Designing a minibinder for PRTRC system protein C

The surface that the binder covers on PRTRC system protein C, from Chromatiaceae, is made of a strand, a short helix and neighbouring loops. It offers leucines, a proline and aromatic rings, interspersed with polar side chains and backbone groups. The binder, 90 residues long, lays two helices across it.

Target sequence: MTATTIETPPRVFRLGALELADPDASLSAEDALALYAPNFPQVQGATLAAPEFRADGTLVYPVERPTVKTKG

Starting binder: MNEEELEELEEEEEEEEIERETRRIIRALGAQIKEFERKIRRAARRLERGDDSDETIRKLRRYMRIKNMFRAQYNQYKRWLEEMERRRRS

Predicted complex (target, then binder):
Amino acid sequence: MTATTIETPPRVFRLGALELADPDASLSAEDALALYAPNFPQVQGATLAAPEFRADGTLVYPVERPTVKTKG
Amino acid sequence: MNEEELEELEEEEEEEEIERETRRIIRALGAQIKEFERKIRRAARRLERGDDSDETIRKLRRYMRIKNMFRAQYNQYKRWLEEMERRRRS
Repeated sequence: MTATTIETPPRVFRLGALELADPDASLSAEDALALYAPNFPQVQGATLAAPEFRADGTLVYPVERPTVKTKG
Repeated sequence: MNEEELEELEEEEEEEEIERETRRIIRALGAQIKEFERKIRRAARRLERGDDSDETIRKLRRYMRIKNMFRAQYNQYKRWLEEMERRRRS
């Protein structure tokens, strides 16, 4: 196969020490991450930080959970 | 306790936390697989009623693809968890 597709690099979502696969490359990164959200409290209300390129060319989106501010 | 022993305890605690998070992810992936199986059944019922529009077929393919990605990831995390448990026992 010699066809080259350079429109969208593969992507994953970094969740702490673990990575989540991209369930639907046709969606925006936010919408794809939202496919996890109903049963992933770690993703609920989270935002994506700026992506980072991994050595193999994969985009790694860090998932940042909202911080509950508690001032004691 | 010396510095080396404290570092070993911190590493073991970190590994245990990663295992706990891995189990939570496996459980959540299982739930998502079941959710998409429901979506697939709903689309399949539309086909049984004769609604074989491009929209219905496209949705069915999309849901199956998403479910397969969740299932593949579920299997990968289960293998990884079994490997972590094996290494801790050795």

All structures and binding effects described here are computed, not measured. Every substitution is in the binder, and each mutant is compared with its parent, the best design so far.

How does predicted affinity change with Thr22 to Ala? Result: It rises. In the binder's first helix, either side chain only grazes the target's Leu18. Nearby, binder Ile18 gains contact with that leucine and Gln32 with the target's Phe40, while Ala28 loses the target's Asn39. Alanine favors helices more than threonine does, which may explain the gain. This mutant becomes the parent.

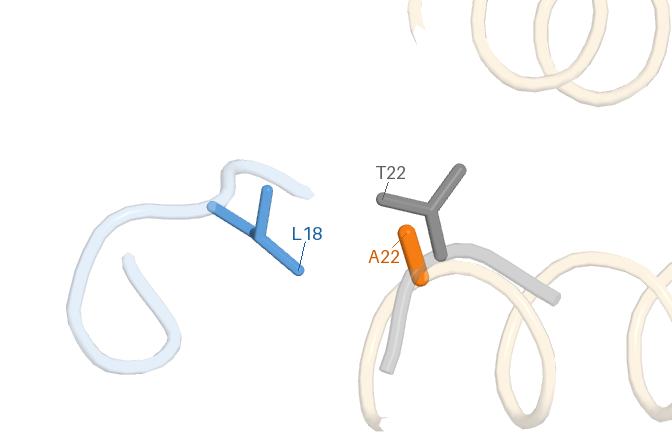
Thr22 to Ala beside the target's Leu18, with the old side chain gray, the new one orange and target residues blue. Each close-up shows one of several predicted models, with close polar atoms joined by dashes; the description keeps to bonds found in a majority of the models.

Following Leu29 to Tyr, how does modelled binding compare with the parent's? Result: It is far worse. Leu29, in the first helix, rests against the target's Phe40, whereas the mutant cannot be placed reliably on the target. A larger, rigid ring may not fit here.

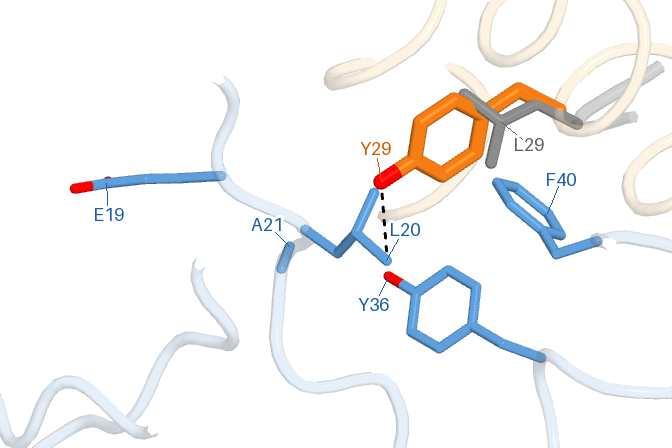
Leu29 to Tyr, with the target's Leu20, Tyr36 and Phe40.

True or false: is the Gln32 to Met mutant predicted to bind less tightly than the parent? Result: False; binding is roughly equal. Gln32, in the first helix, hydrogen-bonds to the target's Asn39 and Leu35 backbone. Methionine gives up these bonds but lies against the target's Tyr36 and Asn39, and binder Glu35 picks up a hydrogen bond to Asn39. Binder Leu29, Ile66 and Met69 lose contacts. Gains and losses seem to cancel, and the parent stays.

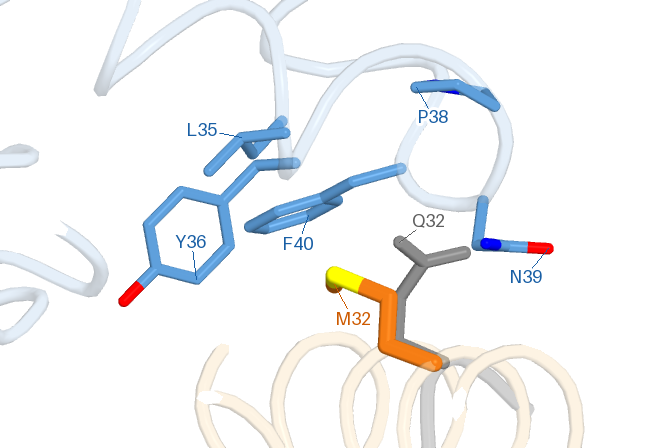
Gln32 to Met, with the target's Leu35, Tyr36 and Asn39.

Is the Gln73 to Asp mutant expected to bind less well than the parent? Result: Yes, much less well. From the second helix, Gln73 touches the target's Leu20 and Ala21 and hydrogen-bonds to Tyr36 and the Ala21 backbone. The mutant has no dependable bound model. Aspartate is shorter and cannot donate a hydrogen bond, so it probably leaves a charge poorly satisfied.

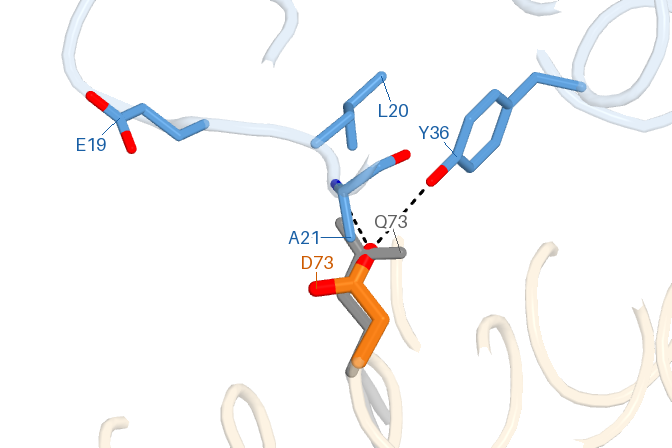
Gln73 to Asp, with the target's Leu20, Ala21 and Tyr36.

Does Ala31 to Pro make the modelled binder stickier? Result: No, it is about equally sticky. Both residues touch the target's Asn39 from the first helix, though binder Leu29 and Gln32 lose some packing against the loop holding Asn39 and Phe40. Proline usually disturbs a helix, and the contacts do not explain its tolerance here. The parent is kept.

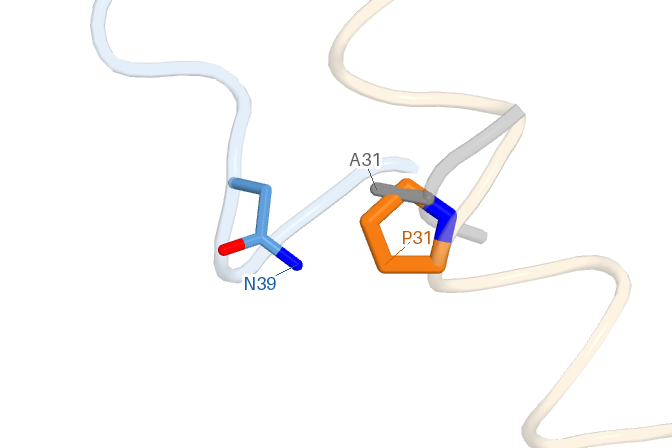
Ala31 to Pro beside the target's Asn39.

What happens to predicted affinity with Ile66 to Phe? Result: It falls. Ile66, in the second helix, leans on the target's Leu35, and with phenylalanine the binder's position becomes uncertain. Both side chains are nonpolar, so size or shape is the likelier problem.

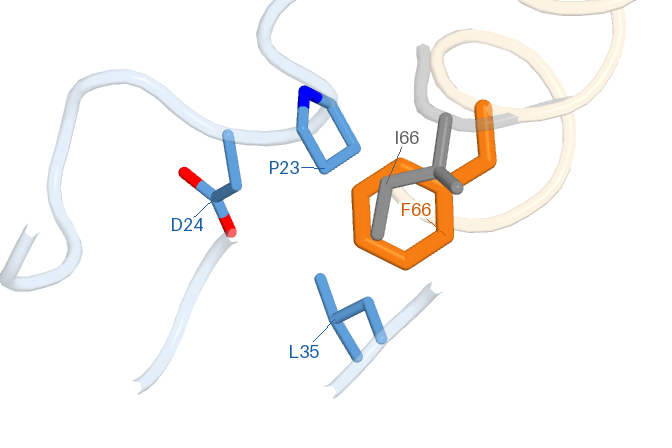
Ile66 to Phe, with the target's Pro23, Asp24 and Leu35.

Following Glu21 to Asp together with Phe70 to Leu, how does computed binding compare with the parent's? Result: It is far worse. Glu21, in the first helix, lies against the target's Leu18, and Phe70, in the second, against its Pro23 and Tyr36. No trustworthy complex emerges for the mutant. Both replacements are smaller and could leave gaps, but their effects cannot be separated.

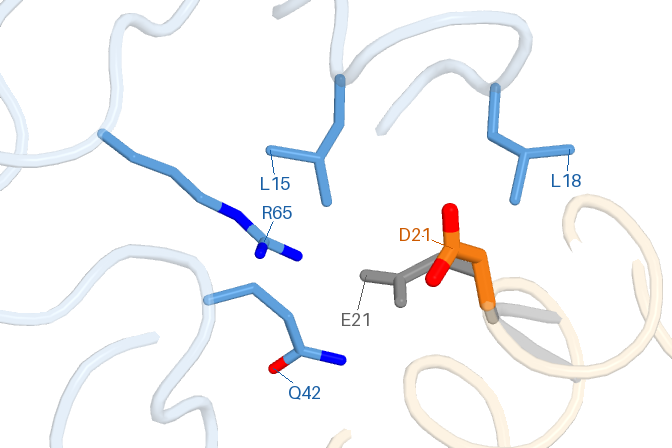
Glu21 to Asp, with the mutant laid onto the parent's pose, near the target's Leu15, Leu18 and Gln42.

True or false: is the Phe36 to His mutant predicted to bind less tightly than the parent? Result: True, less tightly. Binder Phe36, in the first helix, only brushes the target's Leu35, yet histidine leaves the binding arrangement in doubt. So slight a contact does not explain the loss; perhaps the nonpolar ring supports the binder's own fold.

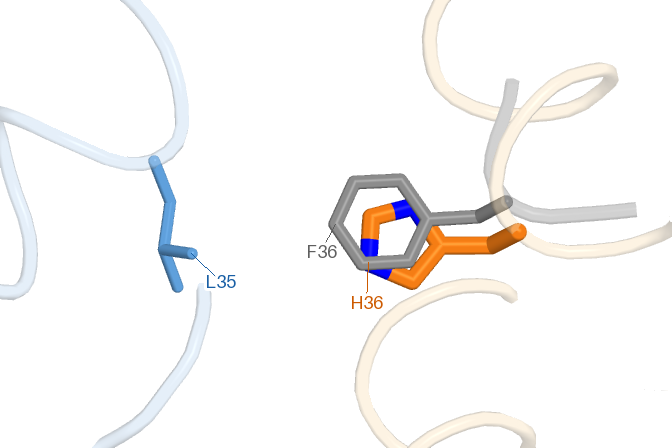
Phe36 to His beside the target's Leu35.

Is the Ile25 to Tyr mutant expected to bind less well than the parent? Result: Yes, far less well. Ile25 reaches from the first helix into a nonpolar patch formed by the target's Leu18, Leu20 and Phe40. The mutant finds no convincing placement, possibly because its hydroxyl would be buried without room or a partner.

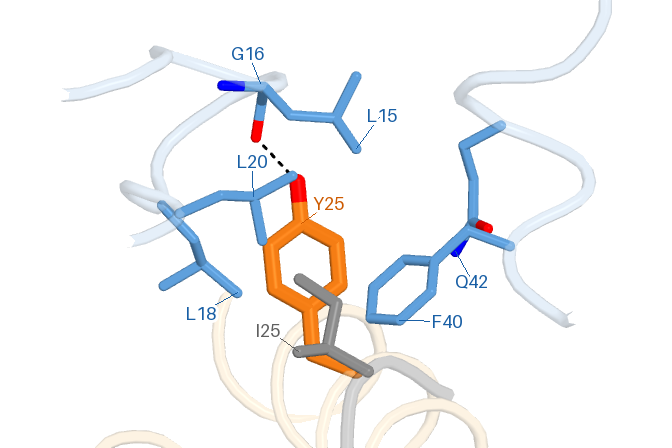
Ile25 to Tyr, with the target's Leu18, Leu20 and Phe40.

Do Leu29 to Val and Gln73 to Leu together make the modelled binder stickier? Result: No, much less sticky, and the geometry of the complex is unresolved. Valine shortens the side chain that meets the target's Phe40, while leucine cannot form the hydrogen bonds of Gln73 to the target's Ala21 and Tyr36. Either change, or both, could be responsible.

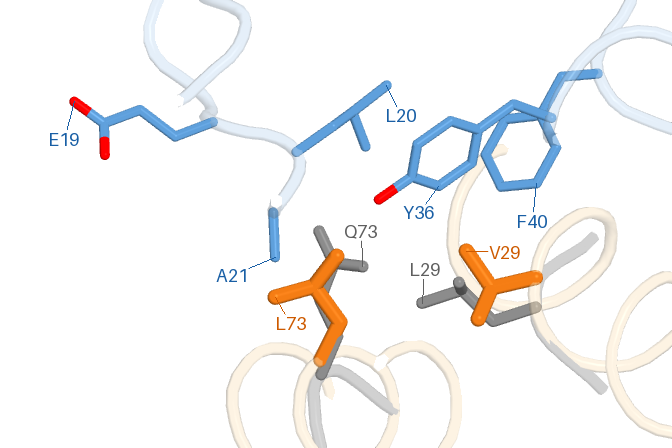
Gln73 to Leu and Leu29 to Val, with the mutant laid onto the parent's pose, near the target's Ala21, Tyr36 and Phe40.

How does predicted affinity respond to Ile25 to Trp? Result: It falls sharply. In place of isoleucine's fit against the target's Leu18, Leu20 and Phe40, there is no reliable bound arrangement. Tryptophan's fused rings are probably too broad for this patch.

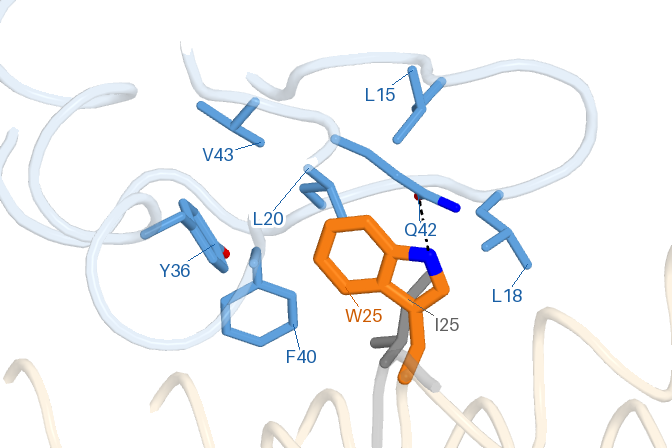
Ile25 to Trp, with the target's Leu18, Leu20, Tyr36 and Phe40.

Following Gln32 to Tyr, how does modelled binding compare with the parent's? Result: It is far worse, and the mutant's position is unclear. Methionine also lacks glutamine's hydrogen bonds to the target's Leu35 and Asn39 yet is tolerated, so their loss alone is an unlikely cause. This site seems to need a slender, flexible side chain.

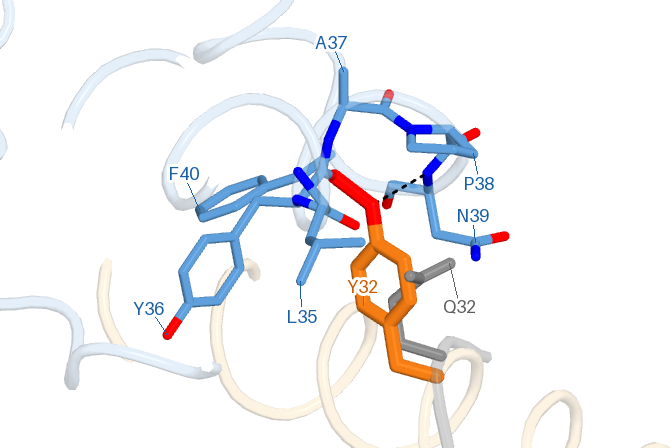
Gln32 to Tyr, with the target's Leu35, Tyr36, Pro38 and Asn39.

True or false: is the Tyr77 to Ala mutant predicted to bind less tightly than the parent? Result: True, by a wide margin. Tyr77, in the second helix, covers the target's Leu18 and hydrogen-bonds to the backbone of Glu19 in the same strand. Alanine is too short for either role, which probably explains why the mutant has no well-defined placement.

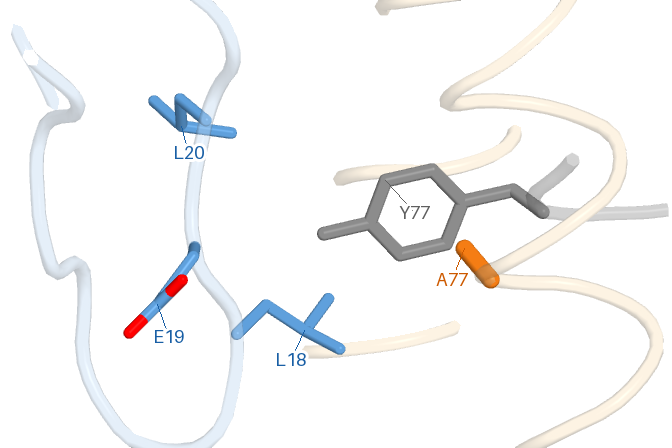
Tyr77 to Ala, with the target's Leu18, Glu19 and Leu20.

Is the Tyr77 to Arg mutant expected to bind less well than the parent? Result: Yes, far less well, with no credible model of the complex. Arginine is long and can donate hydrogen bonds, but it is charged and flexible. The target's Leu18 and Glu19 backbone appear better served by a rigid ring tipped with a hydroxyl.

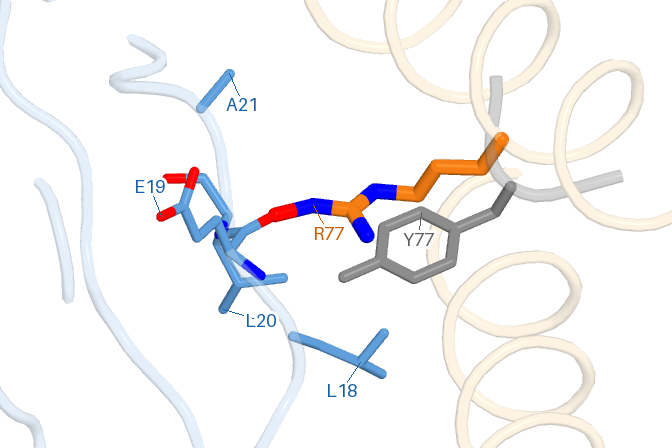
Tyr77 to Arg, with the target's Leu18, Glu19 and Ala21.

Does Phe70 to Tyr make the modelled binder stickier? Result: No, far less sticky. Phe70 sits against the target's Pro23 and Tyr36, and the mutant cannot be positioned with any certainty. Only a hydroxyl is added, suggesting that this spot is too snug or too nonpolar for it.

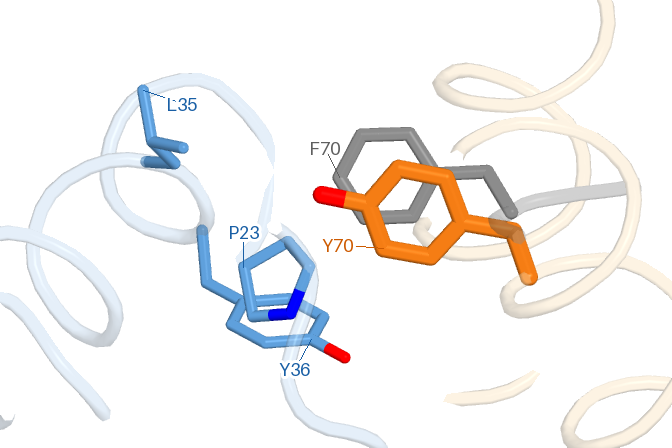
Phe70 to Tyr, with the target's Pro23, Leu35 and Tyr36.

How does predicted affinity change with Ile25 to Phe? Result: It rises. Phenylalanine keeps isoleucine's contacts with the target's Leu18, Leu20 and Phe40 and also reaches its Tyr36. Binder Ile18 loses contact with Leu18, and binder Leu29 and Gln32 with Phe40. The ring seems to fill the patch better, without tyrosine's hydroxyl or tryptophan's bulk. This mutant becomes the parent.

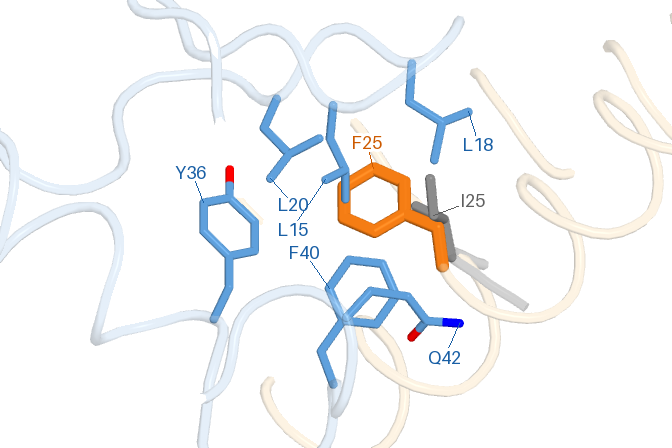
Ile25 to Phe, with the target's Leu18, Leu20, Tyr36 and Phe40.

Following Ala31 to Gly together with Met69 to Val, how does computed binding compare with the parent's? Result: It is better. Glycine only skims the target's Asn39, which alanine touches more fully. Valine, in the second helix, keeps methionine's contact with the target's Pro23. These contacts do not explain the gain, and neither substitution can be credited alone. Both pass into the new parent.

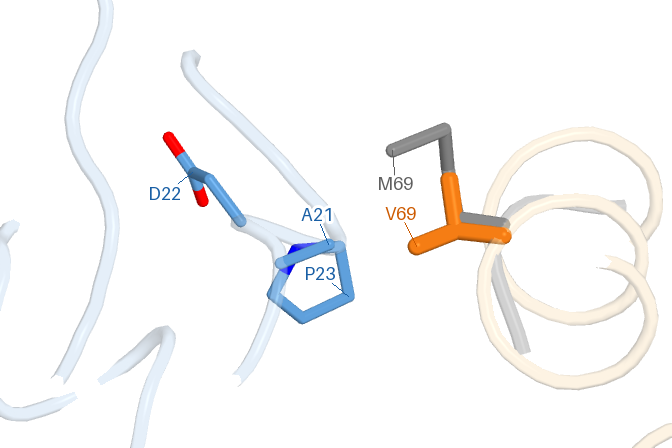
Met69 to Val, with the target's Ala21, Asp22 and Pro23.

True or false: on this parent, is a Leu29 to Tyr mutant predicted to bind less tightly? Result: True, much less tightly. Leu29 now rests on the target's Tyr36, and tyrosine touches both Tyr36 and Phe40. Binder Gln32 and Arg62 gain packing against the target's Asn39 and Asp24, respectively. However, binder Ile18 loses the target's Ala17, Glu21 loses Leu18, and Phe25 loses Tyr36. The ring may crowd Phe25 and shift the first helix, although its poor showing beside Ile25 suggests a more general lack of room. The parent stands.

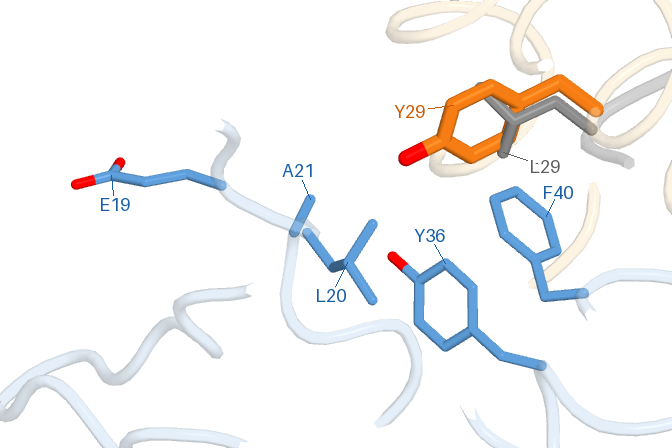
Leu29 to Tyr, with the target's Leu20, Tyr36 and Phe40.

The best design carries Thr22 to Ala, Ile25 to Phe, Ala31 to Gly and Met69 to Val. It is predicted to bind far better than the starting binder, with a confidently modelled interface.

Final binder: MNEEELEELEEEEEEEEIEREARRFIRALGGQIKEFERKIRRAARRLERGDDSDETIRKLRRYMRIKNVFRAQYNQYKRWLEEMERRRRS

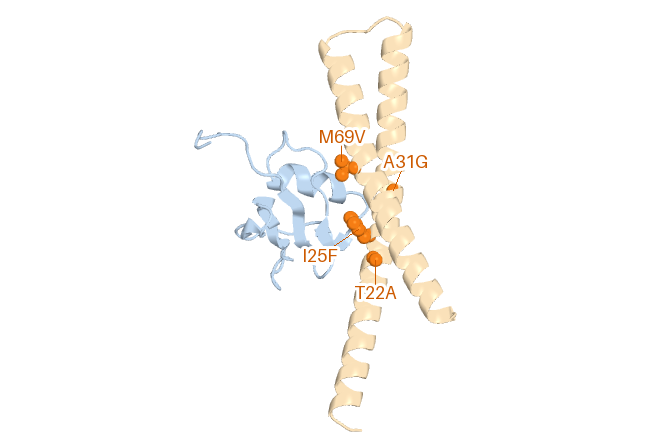
The final complex, with the target pale blue, the binder pale orange and the side chains that differ from the start as orange spheres.

The predictions favor closely fitted nonpolar side chains over the target's hydrophobic surface. Binder position 25 does best with phenylalanine, which spans the target's Leu18, Leu20, Tyr36 and Phe40, with leucine beside it at 29. On the second helix, Ile66 and Phe70 cover the target's Pro23 and Leu35, and Phe70 also meets Tyr36.

They also favor polar groups that reach the target's backbone: Gln73 for the target's Ala21, along with the Tyr36 side chain, and Tyr77 for Glu19. Binder position 32 takes a slender glutamine or methionine beside the target's Asn39. Alanine is preferred to threonine at 22, position 31 is permissive, and Gly31 with Val69 is supported only as a pair.

The models argue against tyrosine at binder positions 25, 29, 32 and 70, tryptophan at 25, phenylalanine at 66, histidine at 36, aspartate at 73, and alanine or arginine at 77. On this surface, extra bulk or a polar group is predicted to pay only where the target has room or a partner for it.